Designing a nanobody against a Dyadobacter four-helix bundle protein

The starting design is a nanobody (VHH) set against a four-helix bundle protein from Dyadobacter. All structures and outcomes here come from computation, so any effect on binding is a prediction, not an experimental result.

Target: MRLEDLQIYQMAMKLGEDVWQIISEWSYWDKEAFGKQLIRAADSIAANLAEGFGRYHLKDSLNFCYYSRGSLKETISWLTKACNRNLLSKEKFEELTQLCNTLSIKLNNYIKTLRVPNFTVNK

Starting nanobody: EVQLVESGGGLVQAGESLRLSCAASGSINIFYRMGWYRQPPGKQREGVAAITINGYIYYAESVKGRFAISKANAKNTVYLQMNSLRPEDTAVYYCKVREEGSQYWGQGTQVTVSS

This is the structural model for those sequences.
Amino acid sequence: MRLEDLQIYQMAMKLGEDVWQIISEWSYWDKEAFGKQLIRAADSIAANLAEGFGRYHLKDSLNFCYYSRGSLKETISWLTKACNRNLLSKEKFEELTQLCNTLSIKLNNYIKTLRVPNFTVNK
Amino acid sequence: EVQLVESGGGLVQAGESLRLSCAASGSINIFYRMGWYRQPPGKQREGVAAITINGYIYYAESVKGRFAISKANAKNTVYLQMNSLRPEDTAVYYCKVREEGSQYWGQGTQVTVSS
Repeated sequence: MRLEDLQIYQMAMKLGEDVWQIISEWSYWDKEAFGKQLIRAADSIAANLAEGFGRYHLKDSLNFCYYSRGSLKETISWLTKACNRNLLSKEKFEELTQLCNTLSIKLNNYIKTLRVPNFTVNK
Repeated sequence: EVQLVESGGGLVQAGESLRLSCAASGSINIFYRMGWYRQPPGKQREGVAAITINGYIYYAESVKGRFAISKANAKNTVYLQMNSLRPEDTAVYYCKVREEGSQYWGQGTQVTVSS
């Protein structure tokens, strides 16, 4: 199974691309003051999933999943600010946050499958 | 929709080996976890082994060192190699797979280990 086959990775990559397309149309000043932070947070979601997927130790893989979840929350925060500052339409904000909410649920489900909470044979 | 077909059960003597197979088919072909559970006579179903999509493996303490789980991704098949079988390993063995939001169980295959 390849990283590219993982639905959460595909969604995180799409989110990063969607954010890139949005900020690409912003003024130079808005990109410098705001867009760089937003795209860094958005792209970190997929990047952390990729790094965790390649980790040998389970603990490391889980930590990168948590970092990815943190970056997702940060992305939502920046999107909210962008909408409040009229850099992002309410329609597009709702579209992107729907994708973020769906991704959050799926990421939490993925994290659960890496843990074995009800399959603890050493206890 | 997922259909699970288990095979490889049977009657064996203590100390012998068996290999169980579970082939998954249907519209879902990405499983975050695949594994084996068993229900000994008169007891509750218990976990035996599991393998995650990333390849992390878990075993029940009672089978560690004797059983080995593996998977063939191209076949959507999970295996359980059972070595050094003991009478207490006698049970109905169930395959279980978990996709993102749902889990699916096989019908079970009987393993009987005579003393």

Residues are numbered sequentially along each chain, without an antibody numbering scheme. At the start, the nanobody's CDR1 lies over target M1, L6, Y110 and T113 and hydrogen-bonds to the backbone of target R115. CDR2 reaches the target stretch from F53 to S61, as well as L114 and V116. Framework Y37 meets target F119, and E100 in CDR3 forms a salt bridge with target K106. Each variant carries mutations in the nanobody and is compared with the template, the best design so far.

1. What does Y32D do in CDR1? It ranks lower than the template. Y32 rests against target L6, Y110 and T113, whereas the aspartate variant has no reliable placement on the target. A short, charged side chain probably cannot cover this largely nonpolar patch as a ring does.

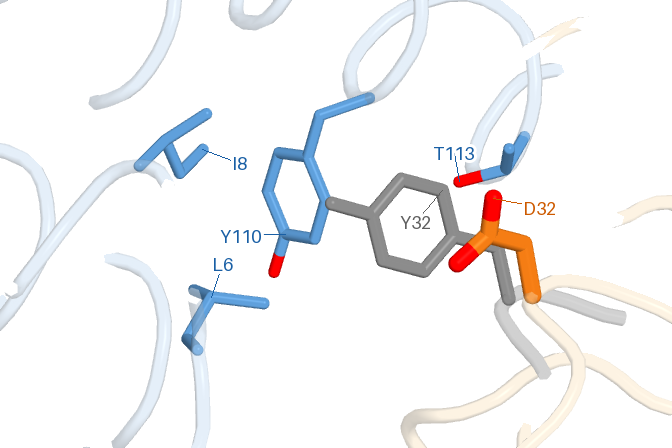
Y32D is shown by target L6, Y110 and T113, with the old side chain in gray, the new one in orange and target residues in blue. Throughout, dashed lines are the polar contacts of just the one model drawn; the text counts only contacts that most of the models share.

2. How do Y58F in CDR2 and G101D in CDR3 fare together? The variant ranks higher and becomes the template. Y58 lies against target L58 and V116 and hydrogen-bonds to the backbone of L114. Phenylalanine gives up that bond but extends its contacts to target R115, P117 and F119, perhaps because a ring without the hydroxyl settles more easily there. Nanobody R33 also gains packing against target T113 and a hydrogen bond to its backbone. Position 101 has no consistent contact before or after, but neither mutation is tested alone, so the credit cannot be divided.

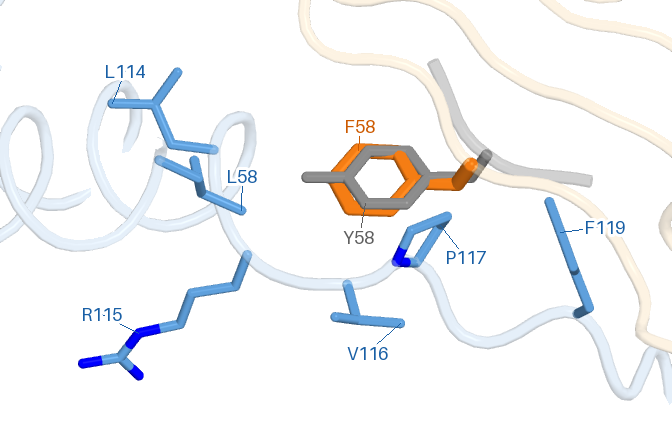
Y58F is shown with target L58, L114, R115, V116, P117 and F119.

3. What happens with T52Q in CDR2? This variant ranks far lower. T52 only grazes target T113 and L114, yet with glutamine no convincing complex is predicted. The small threonine may occupy a space too tight for a longer side chain.

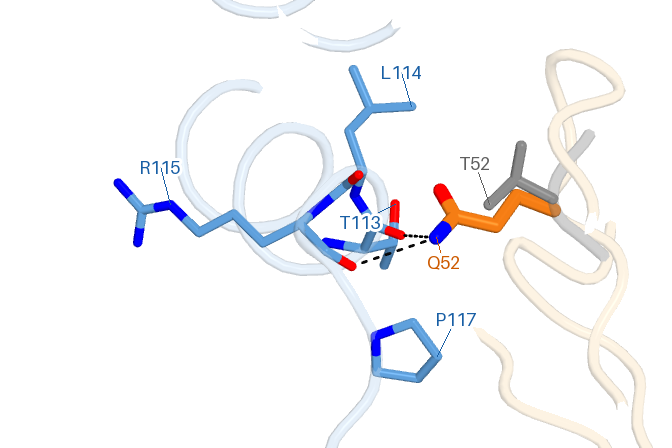
T52Q is shown with target T113, L114, R115 and P117.

4. What about I53L, also in CDR2? The ranking is essentially unchanged, and the template keeps isoleucine. Both side chains lie against target M1. They share the same size and hydrophobic character, so this contact seems indifferent to where the side chain branches.

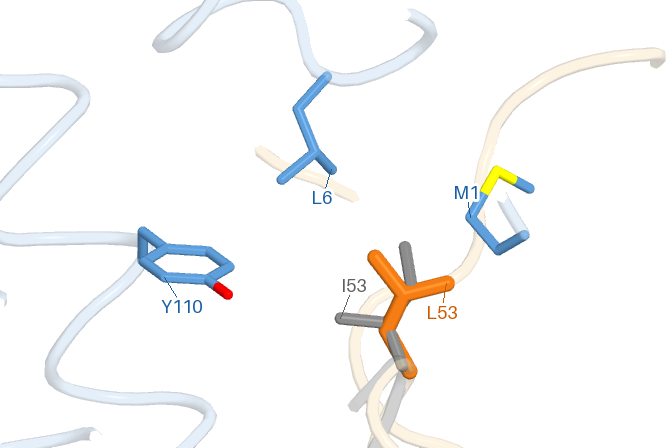
I53L appears beside target M1, L6 and Y110.

5. How does Y56W in CDR2 compare? It ranks lower. Nanobody Y56 hydrogen-bonds to the backbone of target R55 and H57 and sits against H57, L58, S61 and L114. Tryptophan touches target Y56, H57 and L58 but loses those hydrogen bonds. Elsewhere, nanobody R33 and F58 lose contacts with target R115, and Y37 loses target F119. The bulkier ring, lacking a hydroxyl, probably fits this loop less well and shifts the nanobody.

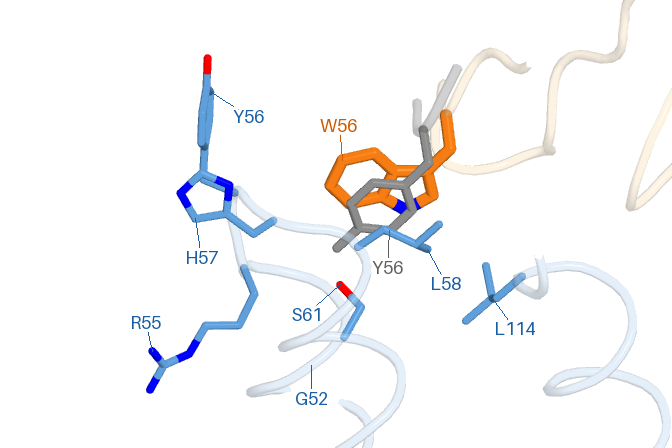
Y56W is shown among target R55, Y56, H57, L58, S61 and L114.

6. What follows from F58K in CDR2? The variant ranks far below the template. Nanobody F58 nestles among target L58, R115, V116, P117 and F119, and with lysine the model cannot settle on a binding arrangement. A flexible, charged chain is likely a poor substitute for a flat ring in such hydrophobic surroundings.

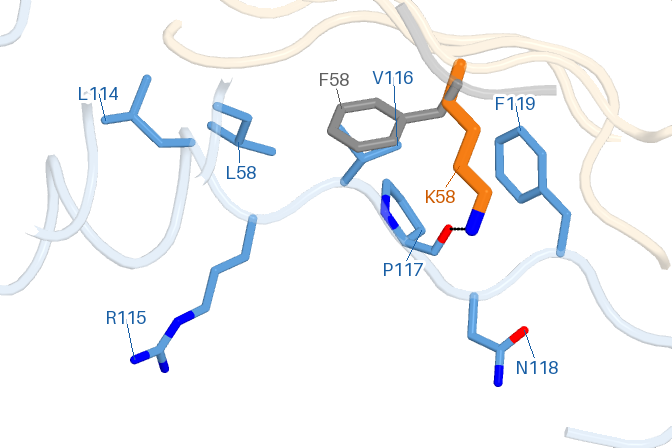
F58K is shown with target L58 and the stretch from L114 to F119.

7. Where does the pairing of I30Y in CDR1 with Y56D in CDR2 land? It ranks far lower. In the template, I30 just brushes target M1 and D5, while nanobody Y56 both packs and hydrogen-bonds around target H57. The variant has no dependable pose. Aspartate lacks tyrosine's reach and ring surface, which is a plausible cause, but the added bulk at position 30 may also contribute.

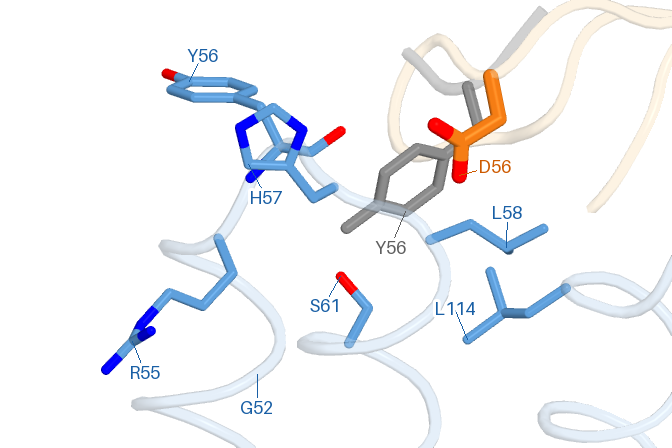
Y56D is shown among target R55, Y56, H57, L58, S61 and L114.

8. What is the effect of T52D in CDR2? It ranks much lower than the template. Threonine's light contact with target T113 and L114 gives way to a complex that cannot be placed with confidence. Aspartate is close to threonine in size, so bulk is unlikely to be the whole story here. Burying a charge beside target L114 may be costly too.

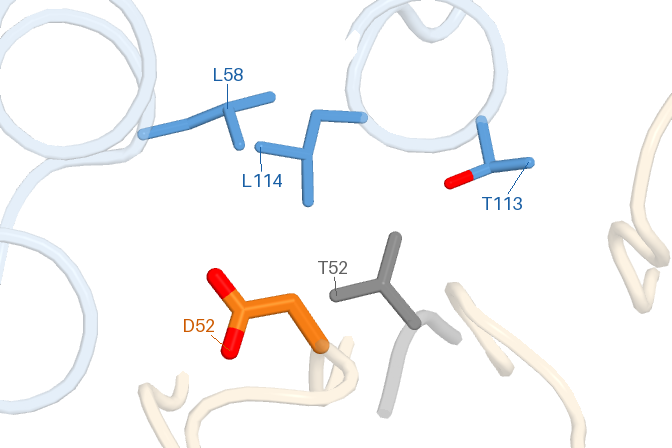
T52D appears with target L58, T113 and L114.

9. How does the design respond to Y32R in CDR1? It drops far down the ranking. Y32 covers target L6, Y110 and T113, and the arginine variant finds no reliable pose. Both a short acid and a long base now rank below tyrosine, suggesting that this patch prefers an uncharged ring.

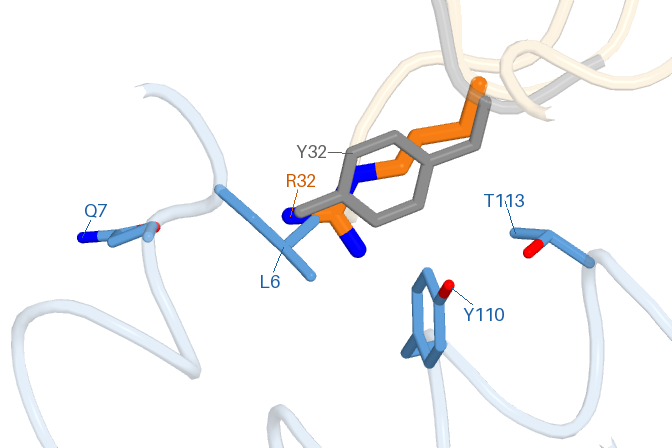
Y32R is shown with target L6, Q7, Y110 and T113.

10. What comes of combining I30V and R33A in CDR1? The pair ranks far lower. I30 has only a faint contact with target M1 and D5, but R33 hydrogen-bonds to the backbone of target K112, T113 and R115 and lies against T113 and P117. No trustworthy complex emerges for the variant. Alanine can make none of those side-chain hydrogen bonds, so R33A is the likelier cause, though it is not isolated.

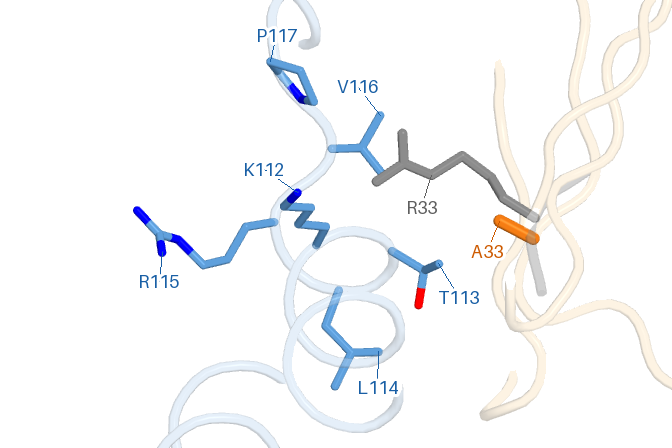
R33A is shown beside the target stretch from K112 to P117.

11. How does F58V in CDR2 turn out? It ranks far below the template. Phenylalanine spans target L58, R115, V116, P117 and F119, while valine leaves the nanobody's placement uncertain. Hydrophobic character alone seems insufficient: the tyrosine, phenylalanine, lysine and valine results together point to a need for a broad aromatic surface.

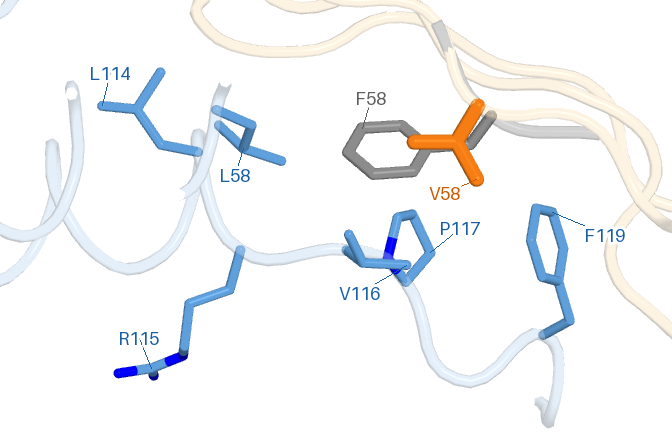
F58V is shown with target L58, L114, R115, V116, P117 and F119.

12. What does N54L do in CDR2? It ranks higher, and the template now carries it. N54 touches target F53 and hydrogen-bonds to target Y110. Leucine loses the bond but packs against both F53 and L114 of the target. Nanobody Y56 gives up its contact with L114 and gains hydrogen bonds to target S61 and the backbone of target Y56, while nanobody R98 comes to rest on target T113. Hydrophobic packing here appears to be worth more than the lost polar contact.

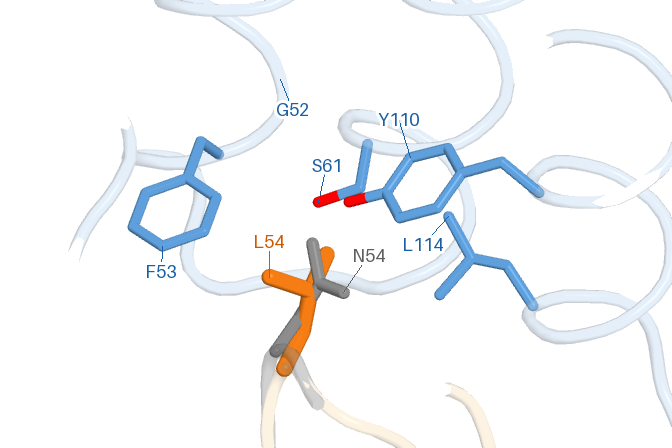
N54L appears among target G52, F53, S61, Y110 and L114.

13. What happens with R98Y in CDR3? This variant ranks above the template and replaces it. Arginine and tyrosine both lie against target T113, and nanobody E100 loses its packing and salt bridge with target K106. The contacts do not explain the gain, although a rigid, neutral ring may suit this helix surface better than a flexible, charged chain.

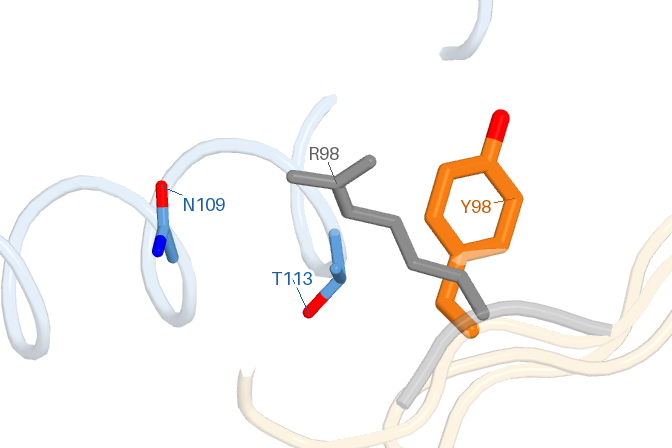
R98Y is shown with target N109 and T113.

14. How does I30Q in CDR1 fare? It ranks lower. I30 now packs against target M1 and D5. Glutamine touches M1, L6 and Q7 and hydrogen-bonds to the backbone of D5 and Q7. Nanobody Y56 also regains target L114, and E100 regains its salt bridge with target K106. These added contacts leave the drop unexplained, and show that a longer list of interactions need not mean stronger predicted binding.

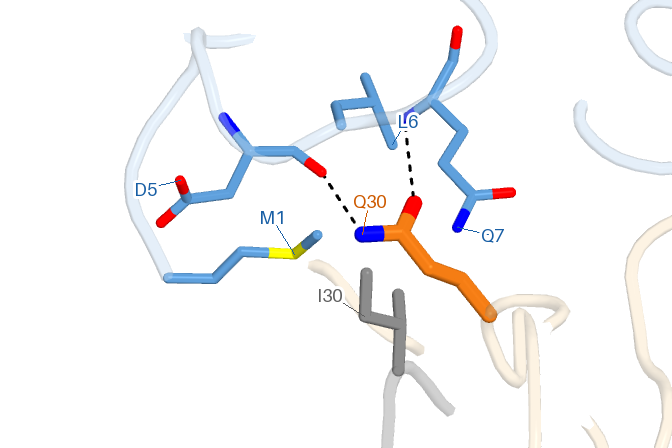
I30Q is shown with target M1, D5, L6 and Q7.

15. What about Y98W together with Q103D, both in CDR3? The variant ranks lower than the template. Tryptophan keeps tyrosine's contact with target T113, and position 103 has no lasting contact either way. A backbone-to-backbone hydrogen bond that the template makes between framework G47 and target F119 disappears. The nanobody may have shifted a little, but the effect cannot be assigned to either mutation.

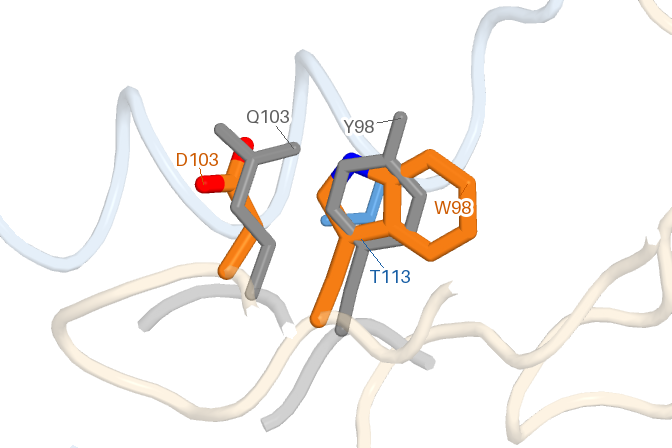
Y98W and Q103D are shown with target T113.

16. How do I30F in CDR1 and Y56L in CDR2 compare with the template? Together they rank far lower. Phenylalanine retains the contacts of I30 with target M1 and D5. Nanobody Y56 packs into the target's loop and hydrogen-bonds to its backbone from R55 to L58 and to S61, whereas leucine only skims target Y56 and L114. Nanobody F58 also loses target L58. The missing tyrosine network is the probable cause, in line with the other position 56 variants, though I30F may play a part.

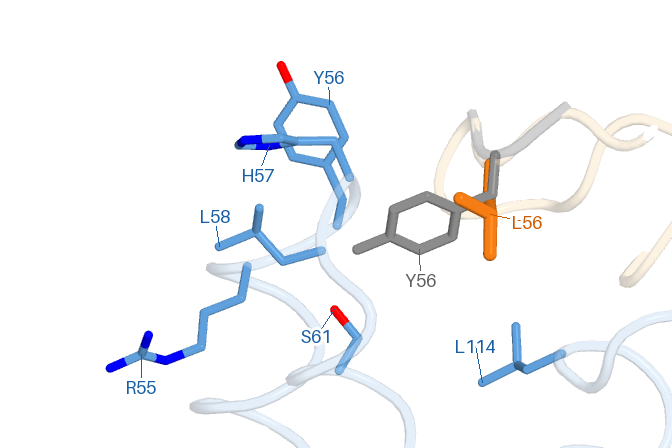
Y56L is shown among target R55, Y56, H57, L58, S61 and L114.

17. What is the effect of F31I in CDR1? It ranks about level with the template, which stays as it is. Neither side chain makes a persistent contact with the target, which probably explains why exchanging one hydrophobic residue for another matters so little.

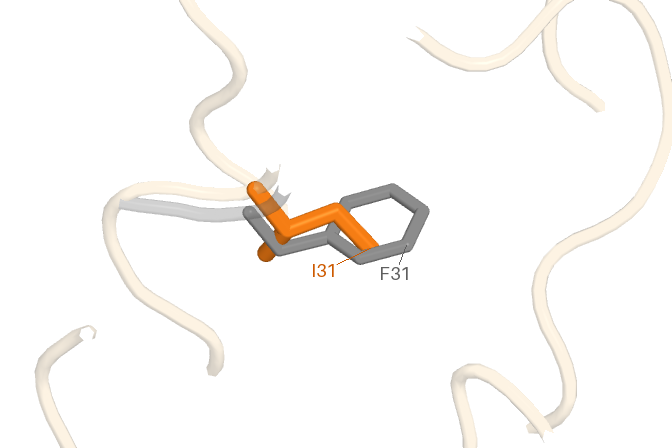
F31I is shown with no target residue near enough to draw.

18. Where does T52Y in CDR2 land? It ranks far lower. T52 now packs against target L114. Tyrosine reaches target L58, T113, L114 and P117 and hydrogen-bonds to the backbone of R115, while nanobody E100 recovers its packing and salt bridge with target K106. However, nanobody R33 loses its packing on target T113 and its own bond to R115, and L54 loses target L114. The large ring seems to crowd out its neighbors, consistent with a site suited to a small, uncharged residue.

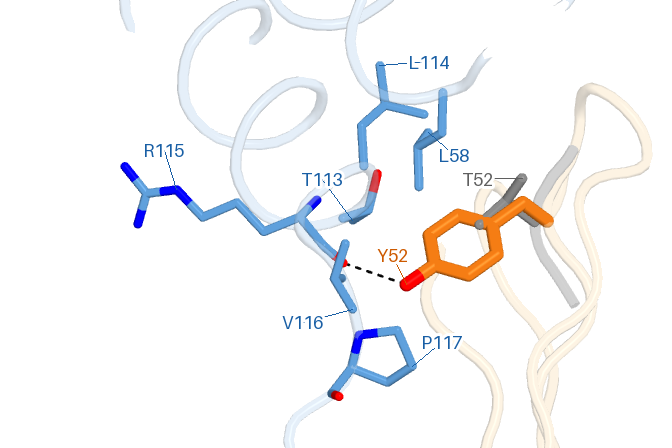
T52Y is shown with target L58 and the stretch from T113 to P117.

The best design overall is the last template, which carries N54L, Y58F, R98Y and G101D. It ranks far higher than the starting design, and its interface is predicted with confidence.

Final nanobody: EVQLVESGGGLVQAGESLRLSCAASGSINIFYRMGWYRQPPGKQREGVAAITILGYIFYAESVKGRFAISKANAKNTVYLQMNSLRPEDTAVYYCKVYEEDSQYWGQGTQVTVSS

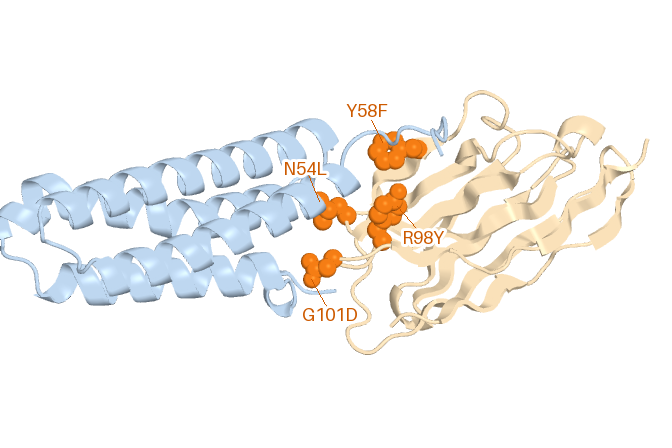
The whole final complex is shown with the target in pale blue, the nanobody in pale orange and the side chains that differ from the start as orange spheres.

So what does this target want from a binder? The predictions favor an interface carried by CDR1 and CDR2. Nanobody position 56 is best served by tyrosine, whose ring and hydroxyl suit the target loop around H57. Position 58 wants an aromatic ring against target L58, V116 and P117, and position 32 wants tyrosine over target Y110 and T113. Leucine at 54 suits target F53 and L114, with a small, neutral threonine at 52 beside it. R33 looks worth keeping for its hydrogen bond to the backbone of target R115.

Around this core, the models favor tyrosine at nanobody position 98 against target T113, isoleucine at 30, and isoleucine or leucine at 53 beside target M1. Framework Y37, G47, A50 and A60 engage target F119. D101 forms a salt bridge with target K106 in the final model, though its separate value is untested. The predictions argue against charge at nanobody positions 32, 52 and 58, added bulk at 52, a small side chain at 58, and replacing the tyrosine at 56.